Student: The target is a bacterial four helix bundle protein: MEKSSSCGFEGLVVWQKAHQFVLDVYKKTKLYPKEELFGLTSQYRRAAVSIAANIAEGYGKKGLNDKLRFYNISEGSINECRYYIILSRDLEYVNVADSESLYTELTTVQKLLFSYSQTIKRNSLSPNPQLQTPNSQLQTPNS
The starting antibody Fv is: VH: QVQLVQSGAEVKKPGSSVKVSCKASGGNFSDYYLHWVRQAPGQGLEWIGRILPLDGITNYNQKFKGRATITADKSTSTAYMELSSLRSEDTAVYYCARIDWSIGHSFAYWGQGTLVTVSS VL: QIQLTQSPSSLSASVGDRVTITCSASSSVSRFYWYQQKPGKAPKAWIYYASNLASGVPSRFSGSGSGTDYTLTISSLQPEDFATYYCQQIHLYIRTFGGGTKVEIK

A model of the two together, with the target as the first chain:
């Protein structure tokens, strides 16, 4: 299935890479021991999905602070998945080659998300005399 | 085909050390933990520890911590297990082993075993 | 660490007999395995995840159990089945084995 660059969040490279990482996590965790189905498998898949889902949700928000809040949730889930990659290797659920491949995929997502977030910040700070009363100074960063 | 070939039998005196080698072929040595397991004559199996050859990370059964040292040499695809302060109850066949995902993380590949005899 | 207790430690049986071996854990386990070992040979993976037969294992073997209590059953013992059987569990990266059950010719 080809994706259109004009289809909202589906056109974002960061989302496309996050979505691919989710698919690869599902593929690898399908081979995990049955005992993990409601343990590590479930937790790892939830964290992976959260990366892509919060990018999509942040894309749909209009305010800078709302967008960045969701992208920050994605960043947290990226770090959670880094832990699950390391844990999966050390539990011997995944060999080193596959662990490194997943880690590289996730690093790509993280770099793209950071760059995208910085672009969003810079664009919202563009000077305009009537808008230089900073909207960002009037917003609560945690809401 | 993964093959694990171990060093030959050894006879040791109490208080000495032994170093058993395990050479791997037919697989990617650095990608998988290599495990050591022993079996005293007429007895059951006992896990000693493991090493990831890529970066030398080791984990040991607490029973052997302080006496067992597991190392790996990536350039020769060889792992080593050294057991110090030997006692007569350390007389056993020592195996290296590696898992296979197709059988649920069971030890699928075993070395032929190395008999270590500790006697005065 | 989790201890595994196998019962019986040995048994004598005739070809054609139904044989049952048990393995009890000191606390609940989730990754559970059986190995077969013949004299002078390394152990062979036999049953994984309590009930799945490894490649090449005859269908007369079966495994069952969960939590702390596990069994291996041979429905009709054959001459090639005379061996020692070991249970094993994995918790994180730590492996512990049962003491073994030797199945001998009567």
């Amino acid at each position: 299935m080809e994706k259109s660059s004009s289809c909202g969040f589906e056109g974002l490279v960061v989302w496309q890479k996050a979505h691919q990482f989710v698919l690869d996590v599902y593929k690898k965790t399908k081979l995990y021991p049955k005992e993990e189905l409601f343990g590590l498998t479930s937790q790892y898949r939830r964290a992976a999905v959260s990366i892509a889902a919060n990018i999509a949700e942040g894309y749909g928000k209009k305010g800078l602070n709302d967008k960045l809040r969701f992208y920050n949730i994605s960043e947290g889930s990226i770090n959670e998945c880094r832990y699950y990659i390391i844990l999966s290797r050390d539990l011997e659920y995944v060999n080193v080659a596959d662990s490194e491949s997943l880690y590289t995929e996730l690093t790509t997502v993280q770099k793209l998300l950071f760059s995208y977030s910085q672009t969003i910040k810079r664009n919202s700070l563009s000077p305009n005399p009537q808008l230089q009363t900073p909207n960002s100074q009037l917003q609560t960063p945690n809401s | 085909q993964v093959q694990l070939v171990q060093s030959g039998a050894e006879v040791k005196k109490p208080g000495s050390s032994v170093k058993v080698s395990c050479k791997a072929s037919g697989g990617n040595f650095s990608d998988y933990y290599l495990h050591w397991v022993r079996q005293a004559p007429g007895q059951g199996l006992e896990w000693i520890g493991r090493i990831l050859p890529l970066d030398g990370i080791t984990n040991y059964n607490q029973k052997f911590k302080g006496r067992a040292t597991i190392t790996a040499d990536k350039s020769t695809s060889t792992a080593y297990m050294e057991l110090s302060s030997l006692r007569s109850e350390d007389t056993a066949v020592y195996y290296c082993a590696r898992i296979d995902w197709s059988i649920g993380h069971s030890f699928a590949y075993w070395g032929q075993g190395t008999l270590v005899t500790v006697s005065s | 660490q989790i201890q595994l207790t196998q019962s019986p430690s040995s048994l004598s049986a005739s070809v054609g007999d139904r044989v049952t071996i048990t393995c009890s854990a000191s606390s609940s386990v989730s990754r559970f395995y059986w190995y077969q070992q013949k004299p002078g040979k390394a152990p062979k993976a036999w049953i994984y995840y309590a009930s799945n037969l490894a490649s090449g294992v005859p269908s007369r073997f079966s495994g069952s159990g969960s939590g702390t209590d596990y069994t291996l059953t041979i429905s009709s013992l054959q001459p090639e089945d005379f061996a020692t059987y070991y249970c094993q569990q994995i918790h994180l990266y730590i492996r512990t084995f049962g003491g073994g059950t030797k199945v001998e010719i009567k």
How does it sit?

Tutor: All structures and binding effects here are computed rather than measured, and numbering runs sequentially along each chain. The Fv covers a target loop and the neighbouring helix ends. Target E92 forms salt bridges with heavy R50 and light R95 and a hydrogen bond with heavy H35. Heavy Y33 hydrogen-bonds to target D90, while heavy D31 pairs its backbone with that of target V96. Light S30 and R31 engage target E35.

Student: Do heavy Y33K and W101L leave binding better or worse than the start, our first template?

Tutor: Worse, by prediction. Heavy Y33 lies against target D90 and E92, and heavy W101 covers target E92 through N95. The variant cannot be placed reliably, so its contacts are unknown. Losing aromatic surface may hurt, but neither swap can be blamed alone.

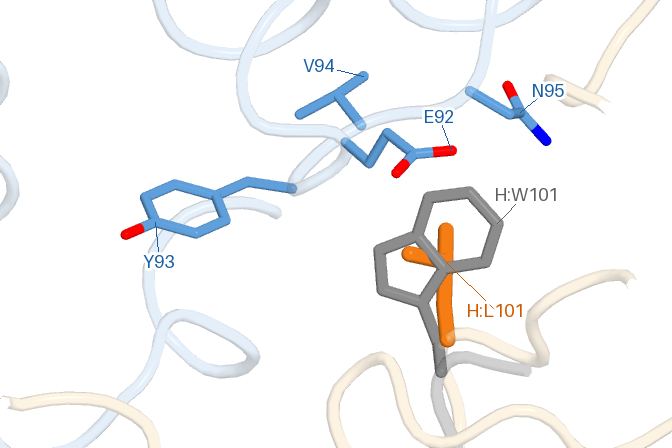
Heavy W101L beside target E92, Y93, V94 and N95, with the old side chain gray, the new one orange and target residues blue. Here and below, any dashes link polar atoms that lie close in one sampled model; the discussion ignores those that don't recur across predictions.

Student: Does the heavy D55S and H105F variant hold the target more tightly?

Tutor: Seemingly yes, in the model, and it becomes the template. Serine gives up a salt bridge to target R89. The histidine touches target P33 and Y93 and bonds to the E92 backbone, whereas phenylalanine lies along target E92 through N95. The pose shifts too: light R31 gains hydrogen bonds to the target backbone, and heavy D31 loses its own. The swaps' contributions cannot be separated.

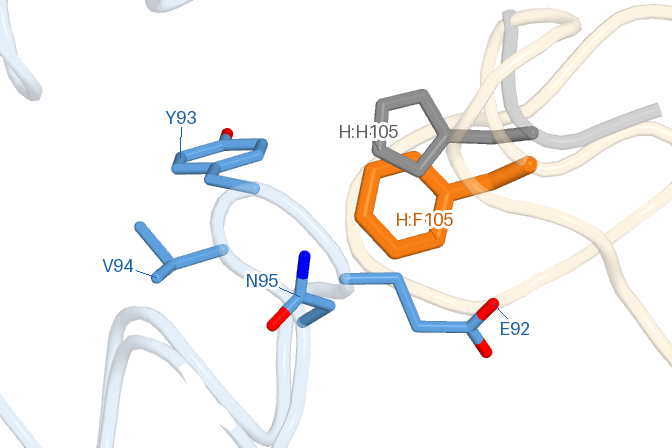
Heavy H105F near target E92 through N95, with the old binder laid onto the new pose.

Student: In which direction do heavy L54F and I99R push binding?

Tutor: Upward, as predicted, and both join the template. Leucine only grazes target V96 and E100, while the larger phenylalanine rests against both. Arginine turns a faint contact with target E92 into a hydrogen bond to its backbone. Heavy D31 also recovers its backbone pairing. Fuller packing may help, though neither swap is isolated.

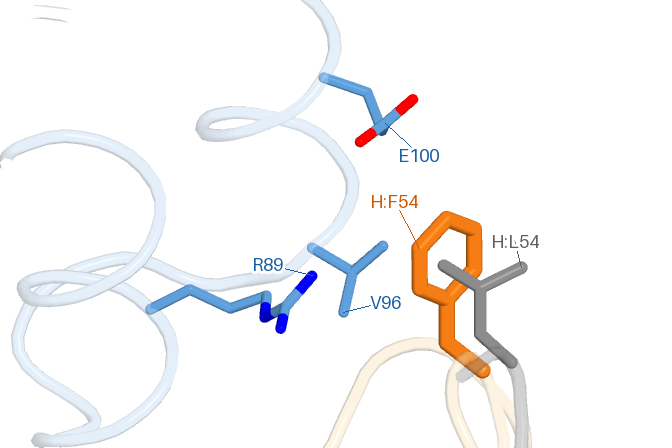
Heavy L54F with target R89, V96 and E100.

Student: Are heavy D31I and light S30Y better or worse than the template?

Tutor: Far worse, the prediction says. In the template, heavy D31 pairs with target V96 and light S30 hydrogen-bonds to target E35. Bulkier, greasier residues may fit poorly, but without a dependable pose the cause stays uncertain.

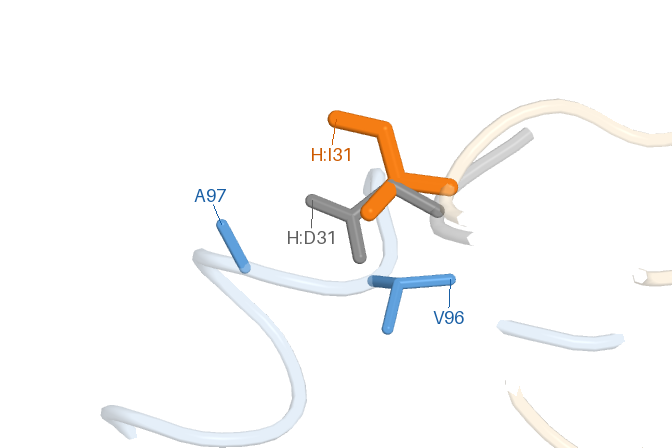
Heavy D31I beside target V96 and A97.

Student: Does heavy W101S tighten the hold?

Tutor: Seemingly not; the modelled grip loosens. Tryptophan leans on target V94 and N95, while serine makes no lasting contact. A small polar residue may suit this spot in the binder's loop poorly.

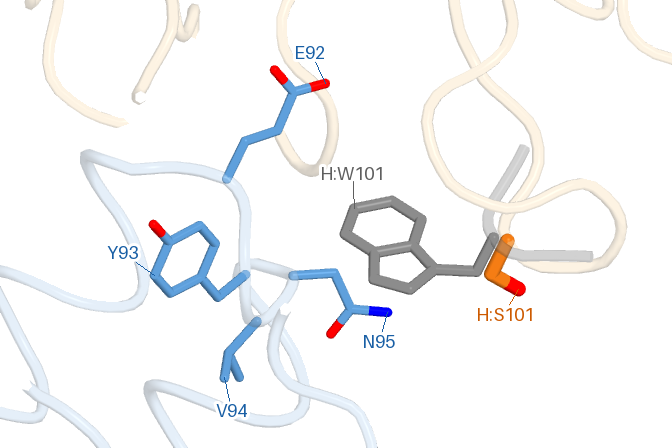
Heavy W101S with target E92 through N95.

Student: Which way do heavy F54I and light R31I move binding?

Tutor: Steeply downward, by prediction. Heavy I54 only brushes target V96 and E100, where the ring sits snugly. Light I31 still touches target P33 but has no charge to replace the salt bridge to target E35. Heavy D31 loses its backbone pairing as well, and any of these losses could contribute.

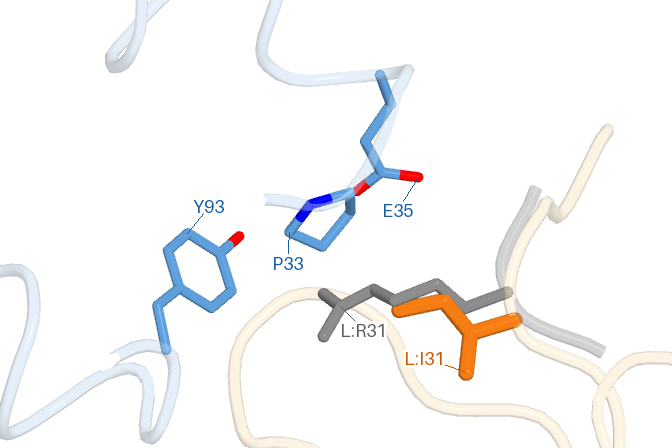
Light R31I near target P33, E35 and Y93.

Student: Tell me whether heavy Y33L binds better or worse.

Tutor: Worse, as computed. Leucine keeps contact with target E92 but loses the packing and hydrogen bond to target D90, and heavy D31's backbone bond disappears. Tyrosine's ring and hydroxyl probably suit this acidic patch by offering both surface and a hydrogen-bond donor.

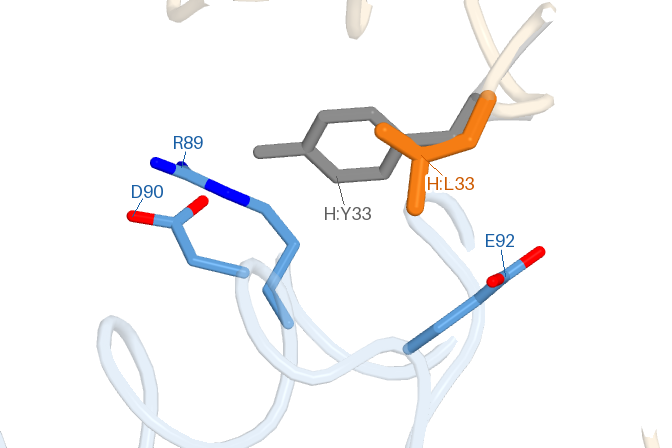
Heavy Y33L with target R89, D90 and E92.

Student: Does the heavy D31S variant hold on more tightly?

Tutor: Seemingly not; its predicted grip loosens. Serine still touches target V96 but loses the backbone hydrogen bond, and a new salt bridge from heavy R99 to target E92 does not make up the difference. Aspartate may help position the backbone for pairing.

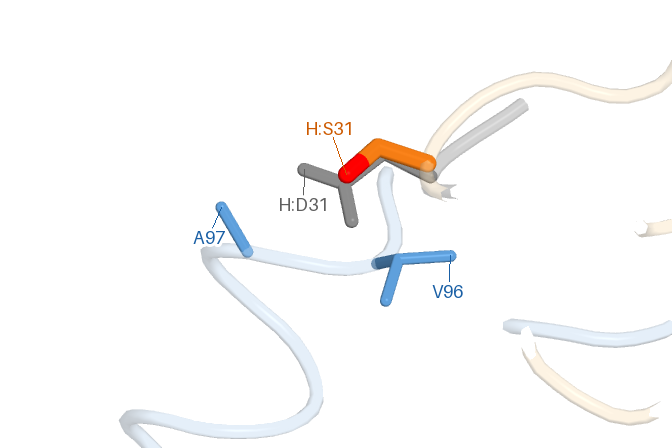
Heavy D31S beside target V96 and A97.

Student: Where does heavy W101V push binding?

Tutor: Nowhere; the prediction stays about level, and the template keeps tryptophan. Valine loses the packing on target V94 and N95, just as serine does, so that loss alone cannot explain serine's result. Here heavy D31 gains a hydrogen bond to the target A97 backbone, which may compensate.

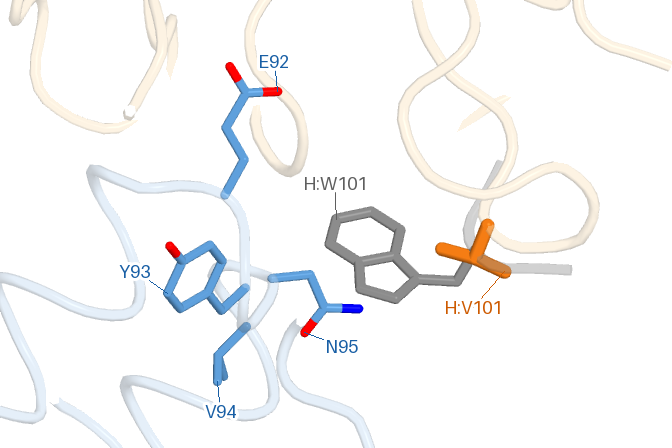
Heavy W101V with target E92 through N95.

Student: Is heavy R99F better or worse?

Tutor: Neither; modelled binding looks about equal, so arginine stays. Phenylalanine rests against target E92 instead of bonding to its backbone. Heavy W101 picks up such a bond, perhaps balancing the exchange.

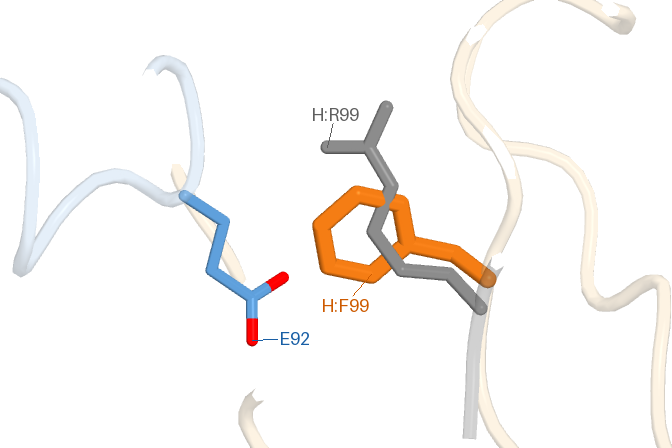
Heavy R99F beside target E92.

Student: Does light I90V give a firmer hold?

Tutor: Seemingly not; the computed grip stays similar, and the template stands. Isoleucine only skims target E35 and valine makes no stable contact, so there is probably little to lose.

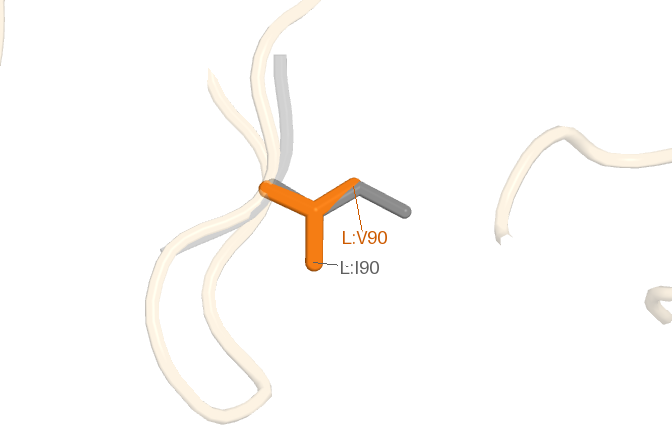
Light I90V, with no target residue close enough to draw.

Student: In which direction does light Y93G send binding?

Tutor: Sharply downward, in the prediction. The tyrosine hardly reaches target D90 and L91, and glycine has no persistent contact, so direct contacts explain little. However, light L92 comes off target L91 and heavy D31 loses its backbone pairing, although heavy R99 gains a salt bridge to target E92. Replacing a ring with flexible glycine may unsettle the light chain's loop.

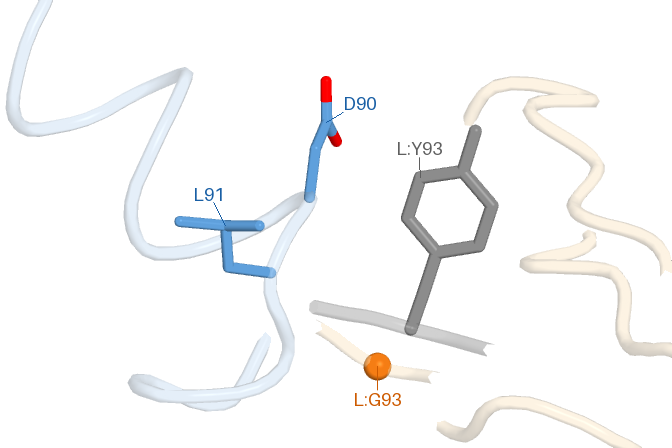
Light Y93G near target D90 and L91.

Student: Does heavy I57N leave binding better or worse?

Tutor: Better, by prediction, and it enters the template. Isoleucine grazes target R89 and D90, and asparagine grazes only D90. The contacts do not explain the gain, though a polar residue may be more comfortable beside these charges.

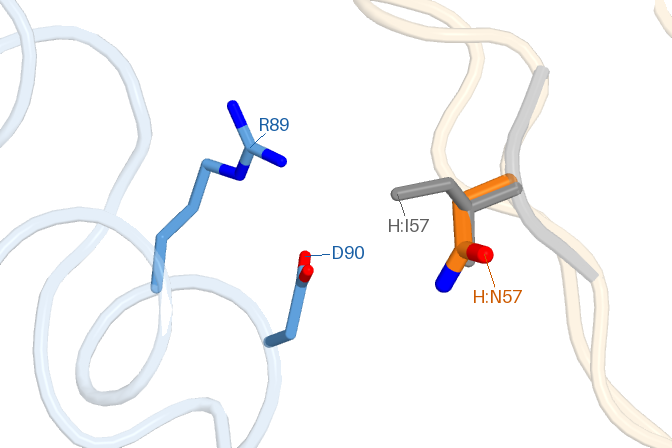
Heavy I57N with target R89 and D90.

Student: Does heavy R99A grip more tightly?

Tutor: Seemingly not; the expected grip stays similar, so this step leaves the template unchanged. Alanine scarcely meets target E92 and loses the bond to its backbone. Heavy W101 packs less, while heavy D31 trades packing on target V96 for hydrogen bonds to target N95 and A97. Arginine looks dispensable, hinting that heavy L54F matters more in their shared step.

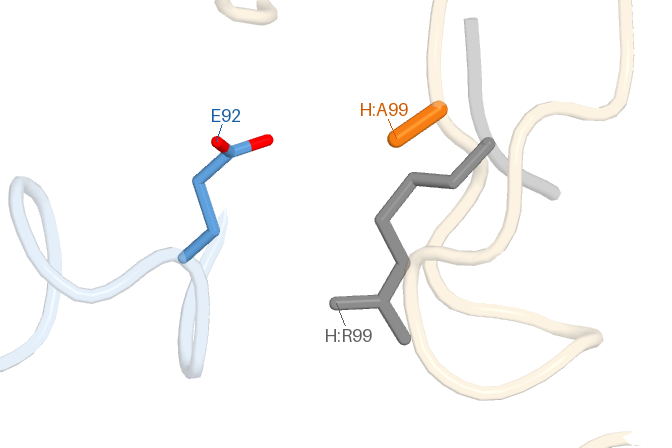
Heavy R99A beside target E92.

Student: Which design comes out best?

Tutor: The one carrying heavy L54F, D55S, I57N, I99R and H105F: VH: QVQLVQSGAEVKKPGSSVKVSCKASGGNFSDYYLHWVRQAPGQGLEWIGRILPFSGNTNYNQKFKGRATITADKSTSTAYMELSSLRSEDTAVYYCARRDWSIGFSFAYWGQGTLVTVSS VL: QIQLTQSPSSLSASVGDRVTITCSASSSVSRFYWYQQKPGKAPKAWIYYASNLASGVPSRFSGSGSGTDYTLTISSLQPEDFATYYCQQIHLYIRTFGGGTKVEIK
It is predicted to bind far better than the start, with a confidently modelled interface.

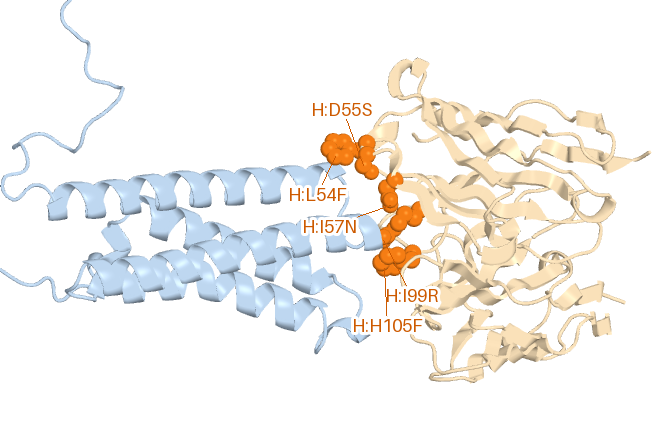
The final complex, target pale blue and binder pale orange, with side chains that differ from the start as orange spheres.

Student: What does this target want from a binder?

Tutor: The predictions favor a design that meets the target's acids with positive charges and hydrogen-bond donors: heavy H35, heavy R50 and light R95 at target E92, though these are never varied, heavy Y33 at target D90, and light S30 and R31 at target E35. They also favor heavy D31 pairing with the target V96 backbone, and polar asparagine at heavy 57. Aromatic heavy F54 covers target V96 and E100, and heavy F105 covers target P33, E92 and Y93, although each arrives with another swap.

Heavy 99 tolerates very different side chains, and heavy 101 accepts tryptophan or valine. The predictions discourage serine at heavy 31 or 101, leucine at heavy 33 and especially glycine at light 93, along with the paired swaps that put greasier residues opposite target E35.